Scientist: The target is a DUF2190 family protein from Comamonas: MSDSPAFEISPAHALARLQATANFADSGPAASTIALYDADERLLVTLTLTKPCGQIAEAGYLVLTQASGGGDMILTSGQAAIGVWATGDGQLIGRGLVTDEAGAGHFKLLGSTGTQLYAGGKAILGETRID

The starting nanobody, numbered sequentially rather than by an antibody scheme, is: QVQLVESGGGSVQAGGSLRLSCAASGSISGFFAMAWFRQAPGKGREGVAVIRLKPRYADAVKGRFTISQDNAKNTLYLQMNSLKPEDTAMYYCAATTLYSPNENPFILEEYQYWGQGTQVTVSS

Structure prediction before any mutation:
């Protein structure tokens, strides 16, 4: 917990930053993706987002939308730990922790098995908010 | 445009230690990967150590070299212990902002930015 106030941006400035993030993620013809890795850096699944990648909510965050409502096919079994979000042409947007919806991760997974993924199944993005 | 500048090279006797530094002109937390490569005279450039999601090492240096980064200083380090004459090479810092799903993190063509190199010479 910081003992000093951080630089605070106005709500309008925060919205402009979120729109720039969405525009960057949506650059080019292909949709952006979130690759999910386990702690050993094994690629488990790649989630494809819609284009546009999401919607900016009234509360001031970008909610990401997965293109397939049924999920993306899991290639390798493992426990998802880290997500890497990249533009369709491969430019890194950001990376962060993966949790289930109850956790504090930057990327959320929906489903009853938490972050455990099983090859041949489908991974479904939970409510993932970018601020 | 990102610039990478290596330092810390030099001559050392076998068994000695050196610490290489790579200062970046911008934030290193924004790179997908940062790595050390090396090139001995007459040989190809080969991977030494890399950070993508976690540190990884070429087999020849495992247990002897440690890669680390200091995000506050925008600097990548390579601590080299138990140096051998075969470690003699020009050492290069490299980085990329491009995501790659390739399991091999030492593909030269995937790295966008390169430093000028720093010479490490290990005498017997």
């Amino acid at each position: 917990m910081s003992d000093s106030p951080a630089f605070e941006i106005s709500p309008a400035h925060a919205l402009a930053r979120l729109q720039a993030t969405a525009n960057f993620a949506d650059s080019g013809p292909a949709a952006s993706t979130i690759a999910l890795y386990d702690a050993d850096e094994r690629l488990l699944v790649t989630l494809t987002l819609t284009k546009p990648c999401g919607q900016i909510a009234e509360a001031g965050y970008l909610v990401l939308t997965q293109a397939s409502g049924g999920g993306d096919m899991i290639l390798t079994s493992g426990q998802a730990a880290i997500g890497v979000w990249a533009t369709g042409d491969g430019q890194l947007i950001g990376r962060g922790l993966v949790t289930d919806e109850a956790g504090a991760g930057h990327f959320k997974l929906l489903g009853s098995t938490g972050t455990q993924l099983y090859a041949g199944g489908k991974a479904i993005l939970g409510e993932t908010r970018i601020d | 445009q990102v610039q990478l500048v290596e330092s810390g090279g030099g001559s050392v006797q076998a068994g000695g230690s050196l610490r290489l530094s790579c200062a970046a002109s911008g934030s290193i937390s924004g790179f997908f990967a940062m790595a050390w490569f090396r090139q001995a005279p007459g040989k190809g450039r080969e991977g030494v150590a890399v950070i993508r999601l976690k540190p990884r090492y070429a087999d020849a240096v495992k247990g002897r070299f440690t890669i680390s980064q200091d995000n506050a200083k925008n600097t990548l380090y390579l601590q080299m212990n138990s140096l051998k004459p075969e470690d003699t090479a020009m050492y290069y810092c490299a980085a990329t902002t491009l995501y790659s799903p390739n399991e091999n993190p030492f593909i030269l063509e995937e790295y966008q930015y390169w430093g000028q190199g720093t010479q490490v010479t290990v005498s017997s």

All structures and outcomes here are computed, not measured.

What happens when the binder's Arg56, in CDR2, goes to Leu?

Colleague: It ranks far worse. Arg56 forms a salt bridge with the target's Glu41, and with leucine the binder cannot be placed reliably. Losing that charge pair is the likely cause.

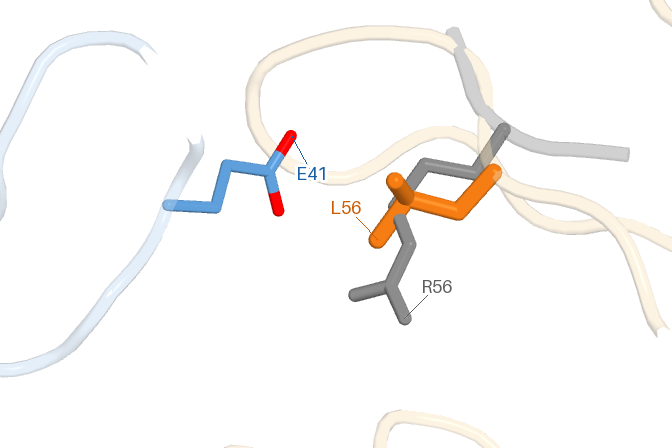
Binder Arg56 to Leu beside target Glu41, with the old side chain gray, the new one orange and target residues blue. In every panel, a dashed line is a polar contact in that particular model; the text counts only contacts that most of the models share.

Scientist: With the starting design still the template, what about Pro101 to Phe in CDR3?

Colleague: The calculation strongly disfavors it. Pro101 only grazes the target's Tyr37 and Leu43, and the variant has no dependable binding geometry. Proline may help shape the loop, or phenylalanine may be too bulky here.

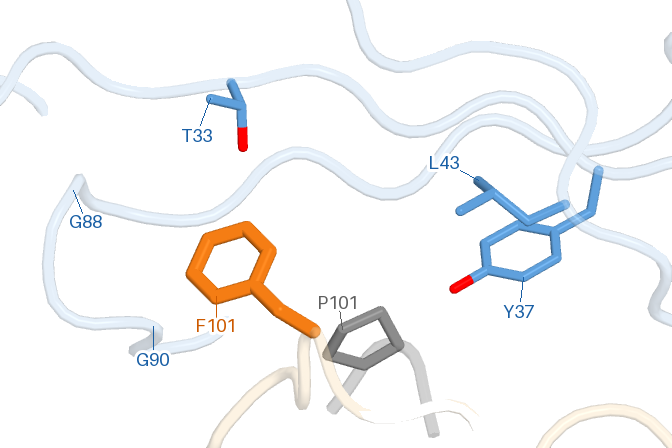
Binder Pro101 to Phe, with target Thr33, Tyr37, Leu43, Gly88 and Gly90.

Scientist: And next door, Ser100 to Asp?

Colleague: That scores below the template. Ser100 lightly brushes the target's Tyr37, while the aspartate variant's placement is uncertain. A charge may be costly to bury here, though so faint a contact explains little.

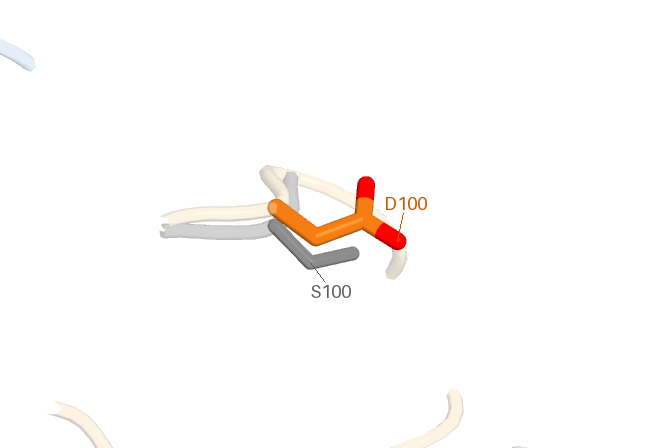
Binder Ser100 to Asp, with no target residue near enough to draw.

Scientist: How does Tyr99 to Asp fare, also in CDR3?

Colleague: It is predicted to bind far worse. Tyr99 lies against the target's Ala35, Tyr37, Val84 and Ala86, hydrogen-bonds to that tyrosine, and pairs backbones with target Gly90. Aspartate yields no convincing complex, probably because a short, charged side chain covers this largely nonpolar strand surface poorly.

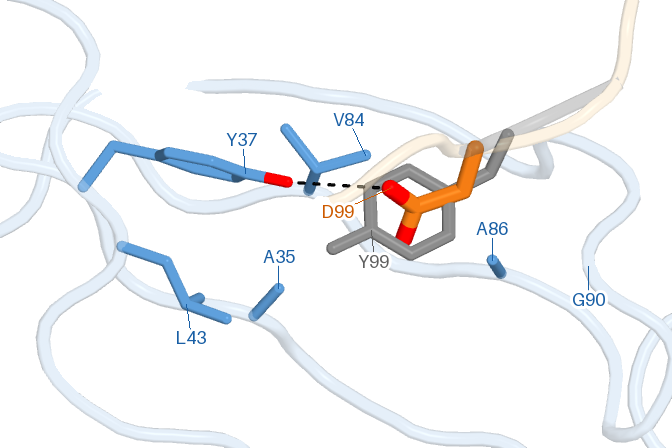
Binder Tyr99 to Asp, with target Ala35, Tyr37, Val84, Ala86 and Gly90.

Scientist: What about Gly30 to Asn in CDR1 together with Thr97 to Ile in CDR3?

Colleague: The pair comes out far behind, with no trustworthy placement. In the template, Gly30 skims the target's Leu92, while Thr97 bonds backbone to backbone with that leucine and hydrogen-bonds to target Gln91. Isoleucine adds bulk and asparagine restricts the backbone more than glycine does, so either could be responsible.

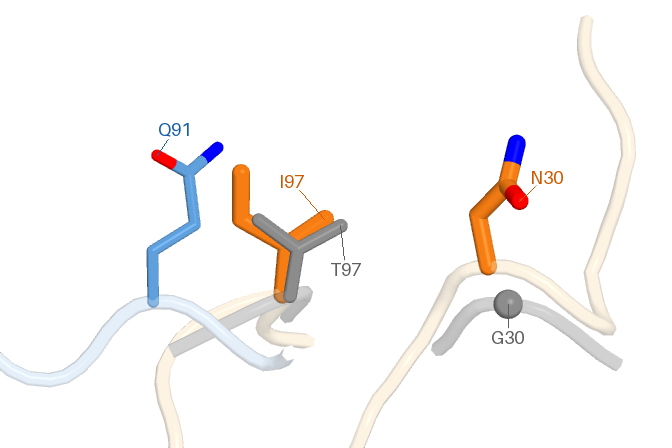
Binder Thr97 to Ile and Gly30 to Asn, with target Gln91.

Scientist: Back at the binder's position 100, how does Ser100 to His do?

Colleague: It scores far below the template. Serine's light touch on target Tyr37 gives way to an unresolved binding mode. Since aspartate also loses, I suspect this part of the loop needs a small residue.

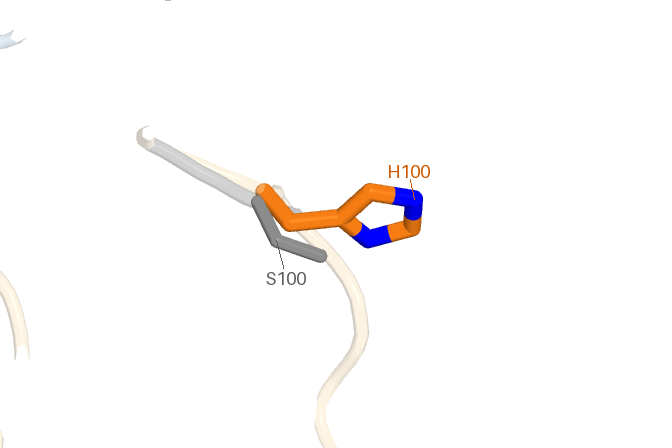
Binder Ser100 to His, with no target residue within drawing range.

Scientist: What do Thr97 to Ser and Tyr111 to Phe do together in CDR3?

Colleague: They rank better, and both enter the template. Ser97 keeps the backbone bond with target Leu92 but loses the hydrogen bond to target Gln91, which therefore seems dispensable. Binder residue 111 makes no steady target contact in either form. The contacts don't explain the gain, and neither mutation can be credited alone.

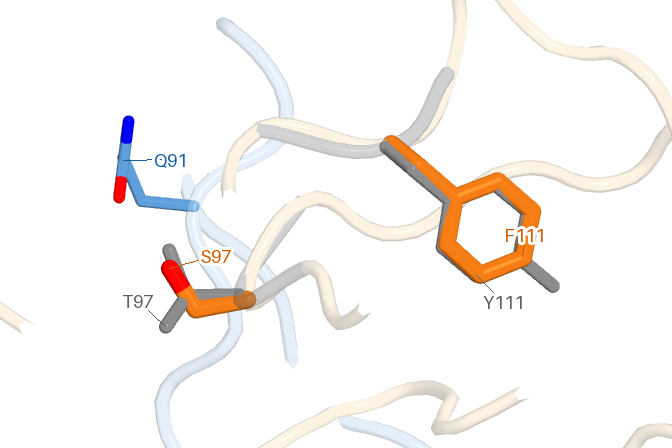
Binder Thr97 to Ser and Tyr111 to Phe, with target Gln91.

Scientist: On that new template, what about Arg52 to Tyr in CDR2?

Colleague: It is heavily disfavored. Arg52 rests against the target's Glu41 and makes a backbone hydrogen bond to its Arg95, whereas the variant finds no reliable fit. A flexible, positive side chain plausibly suits that acidic neighbor better than a rigid ring.

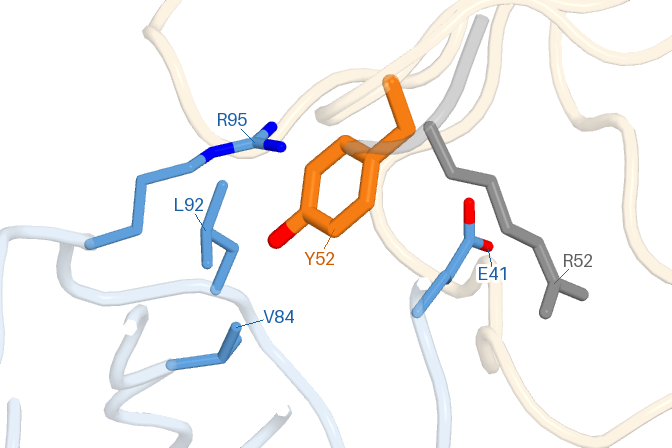
Binder Arg52 to Tyr, overlaid on the earlier design's pose, with target Glu41, Val84, Leu92 and Arg95.

Scientist: And Phe31 to Gln in CDR1?

Colleague: Predicted binding is far worse, and the complex becomes uncertain. Phe31 bonds to target Arg95 through its backbone, which glutamine could also do. Perhaps the ring holds CDR1 in shape.

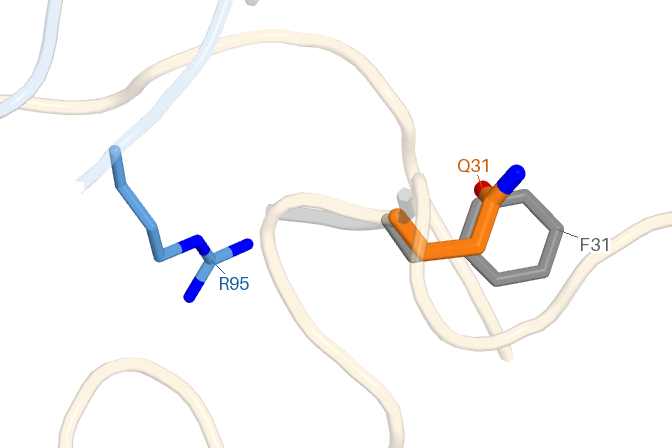
Binder Phe31 to Gln, with target Arg95.

Scientist: Suppose Phe31 to Tyr comes with Phe32 to Leu in the same loop?

Colleague: That round ranks far worse. Both phenylalanines make backbone hydrogen bonds to target Arg95, and Phe32 also presses on target Val84. No clear arrangement emerges for the variant, and the added hydroxyl can't be separated from the lost ring.

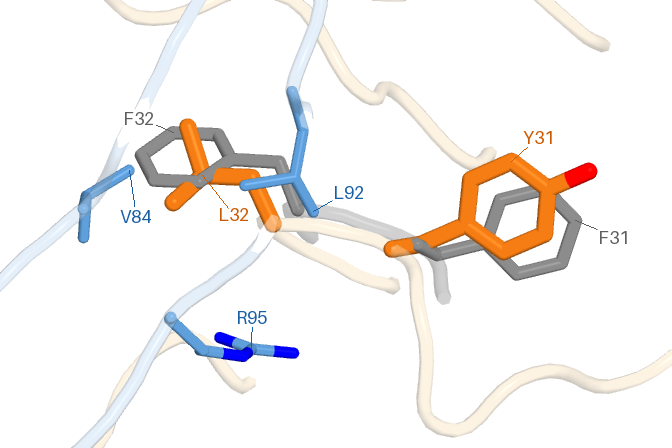
Binder Phe32 to Leu and Phe31 to Tyr, with target Val84, Leu92 and Arg95.

Scientist: How about Gly30 to Lys in CDR1 with Arg52 to Asp in CDR2?

Colleague: They fall far behind in the prediction, leaving the binder without a credible position. Gly30 hardly reaches target Leu92, but Arg52 lies against target Glu41, which could repel an aspartate. Replacing the glycine may also contribute.

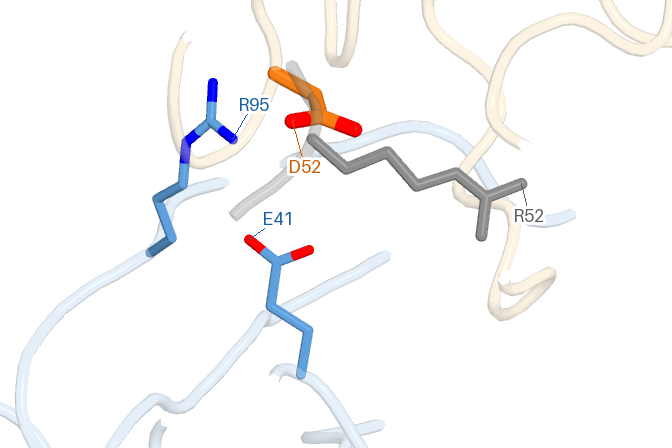
Binder Arg52 to Asp, with target Glu41 and Arg95.

Scientist: What does Tyr99 to Arg do in CDR3?

Colleague: It comes out ahead and joins the template. Arg99 gives up tyrosine's contacts with target Tyr37, but still covers the target's Ala35, Val84 and Ala86 and pairs backbones with its Gly90. It adds hydrogen bonds to target Thr33 and to the backbones of Thr33 and Val84. Unlike aspartate, arginine seems long enough to span the nonpolar patch and reach polar partners.

Elsewhere, binder Leu53 and Ser100 gain backbone hydrogen bonds to target Glu41 and Tyr37, respectively, while binder Lys54 stops packing against target Asp40.

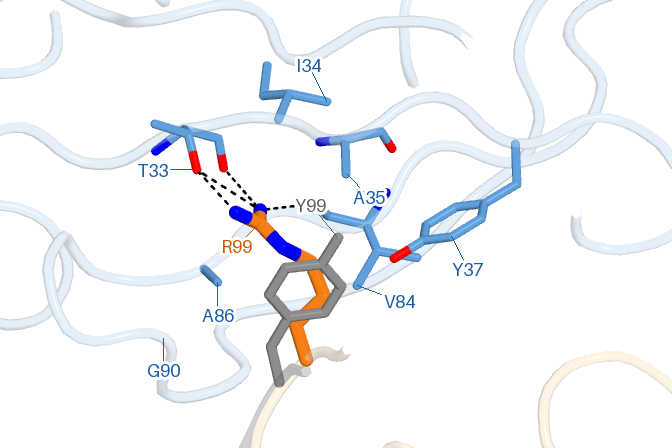
Binder Tyr99 to Arg, with target Thr33, Ala35, Tyr37, Val84, Ala86 and Gly90.

Scientist: And its neighbor, Leu98 to Arg?

Colleague: It scores about level, so the template keeps leucine. Packing against target Gln91 is exchanged for a hydrogen bond to the backbone of target Asp89, apparently an even trade along this polar loop.

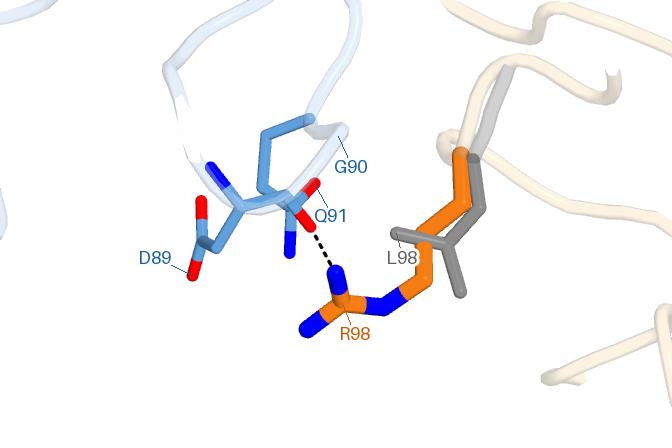
Binder Leu98 to Arg, with target Asp89, Gly90 and Gln91.

Scientist: What about Phe31 to Trp in CDR1?

Colleague: The ranking is essentially unchanged, and Phe31 stays. Tryptophan retains the backbone bond to target Arg95. Set beside the glutamine result, this suggests that aromatic bulk matters more than the particular ring.

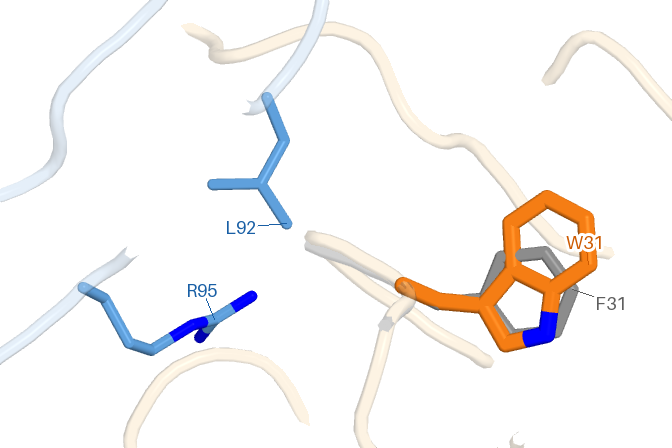
Binder Phe31 to Trp, with target Leu92 and Arg95.

Scientist: How does Leu53 to Phe fare in CDR2?

Colleague: The calculation favors it, and it is carried forward. Like leucine, Phe53 nestles against the target's Tyr37, Glu41 and Ile82 and makes a backbone bond to that glutamate, but it also reaches target Val84. The broader ring probably covers this hydrophobic patch more fully.

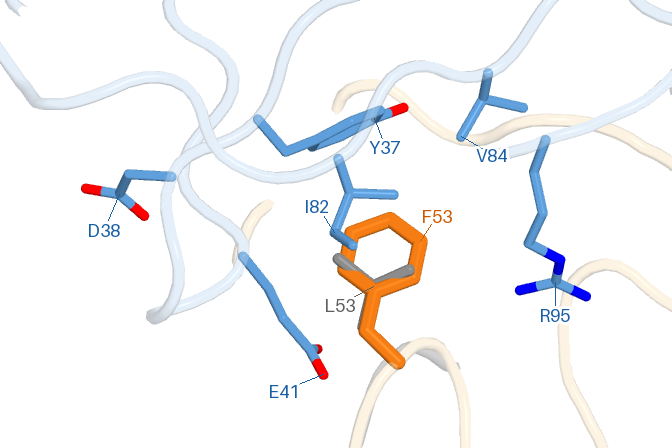
Binder Leu53 to Phe, with target Tyr37, Glu41, Ile82 and Val84.

Scientist: What if CDR3 now takes the reverse mutation, Arg99 to Tyr?

Colleague: It ranks worse, so arginine remains. Tyrosine recovers its contacts with target Tyr37 but forfeits the hydrogen bonds to target Thr33 and Val84. Binder Arg52 and Leu98 also lose their packing on target Glu41 and Gln91, and binder Ser100 its backbone bond to target Tyr37. Arginine's advantage may thus extend to how the surrounding loops sit.

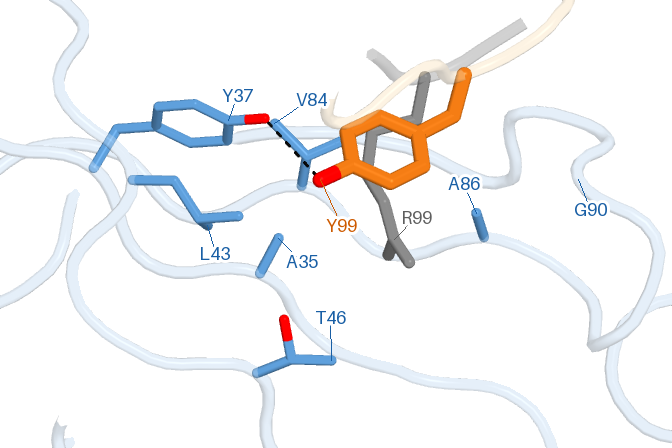
Binder Arg99 to Tyr, with target Ala35, Tyr37, Val84, Ala86 and Gly90.

Scientist: And Phe32 to Leu by itself, in CDR1?

Colleague: It is predicted to bind far worse. Leu32 still touches target Val84 and keeps the backbone bond to target Arg95, and binder Arg52 even gains a salt bridge with target Glu41. The contacts don't account for the drop, though the ring may fill space or brace the loop. This mutation could be enough to explain the earlier loss alongside Phe31 to Tyr.

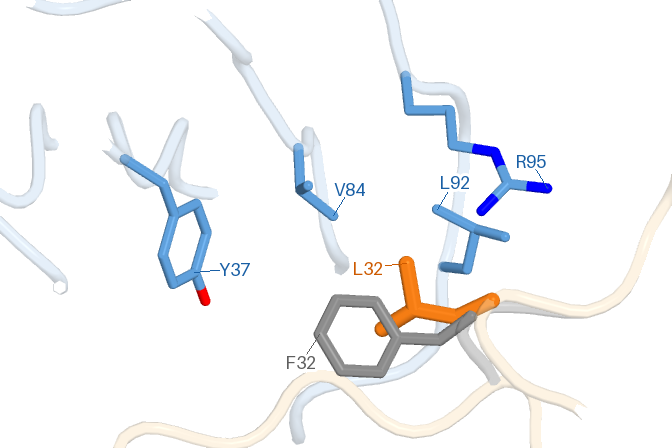
Binder Phe32 to Leu, with target Tyr37, Val84, Leu92 and Arg95.

Scientist: Which design is best overall?

Colleague: The one carrying Leu53 to Phe, Thr97 to Ser, Tyr99 to Arg and Tyr111 to Phe. It ranks far better than the start, with a confidently predicted interface.

Its sequence is: QVQLVESGGGSVQAGGSLRLSCAASGSISGFFAMAWFRQAPGKGREGVAVIRFKPRYADAVKGRFTISQDNAKNTLYLQMNSLKPEDTAMYYCAATSLRSPNENPFILEEFQYWGQGTQVTVSS

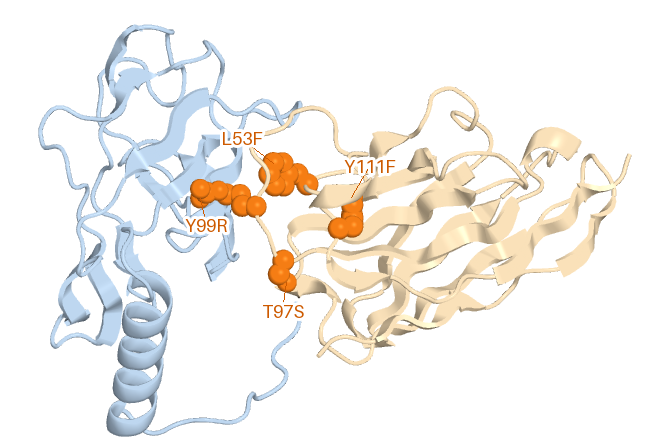
The whole final complex, with the target pale blue, the binder pale orange and side chains that differ from the start as orange spheres.

Scientist: So what does this target want from a binder?

Colleague: The predictions favor covering the target's strands around Val84 with phenylalanines at binder positions 32 and 53, and with an arginine at 99 that both packs and hydrogen-bonds. They also favor an aromatic residue at binder position 31.

At the target's charged loop, the modelled interface pairs opposite charges: binder Lys54, Arg56 and Glu103 meet target Asp40, Glu41 and Arg42, respectively, with binder Arg52 alongside Glu41. Of those binder residues, only the arginines are probed by mutation. Binder Ser97 and Arg99 secure CDR3 through backbone bonds to target Leu92 and Gly90, while binder position 98 accepts leucine or arginine.

In the binder, the predictions argue against replacing Arg52 or Arg56, removing the ring at 31 or 32, putting aspartate at 99, or enlarging Ser100 or Pro101. Mutations of Gly30 lose only as parts of pairs, so its role remains open.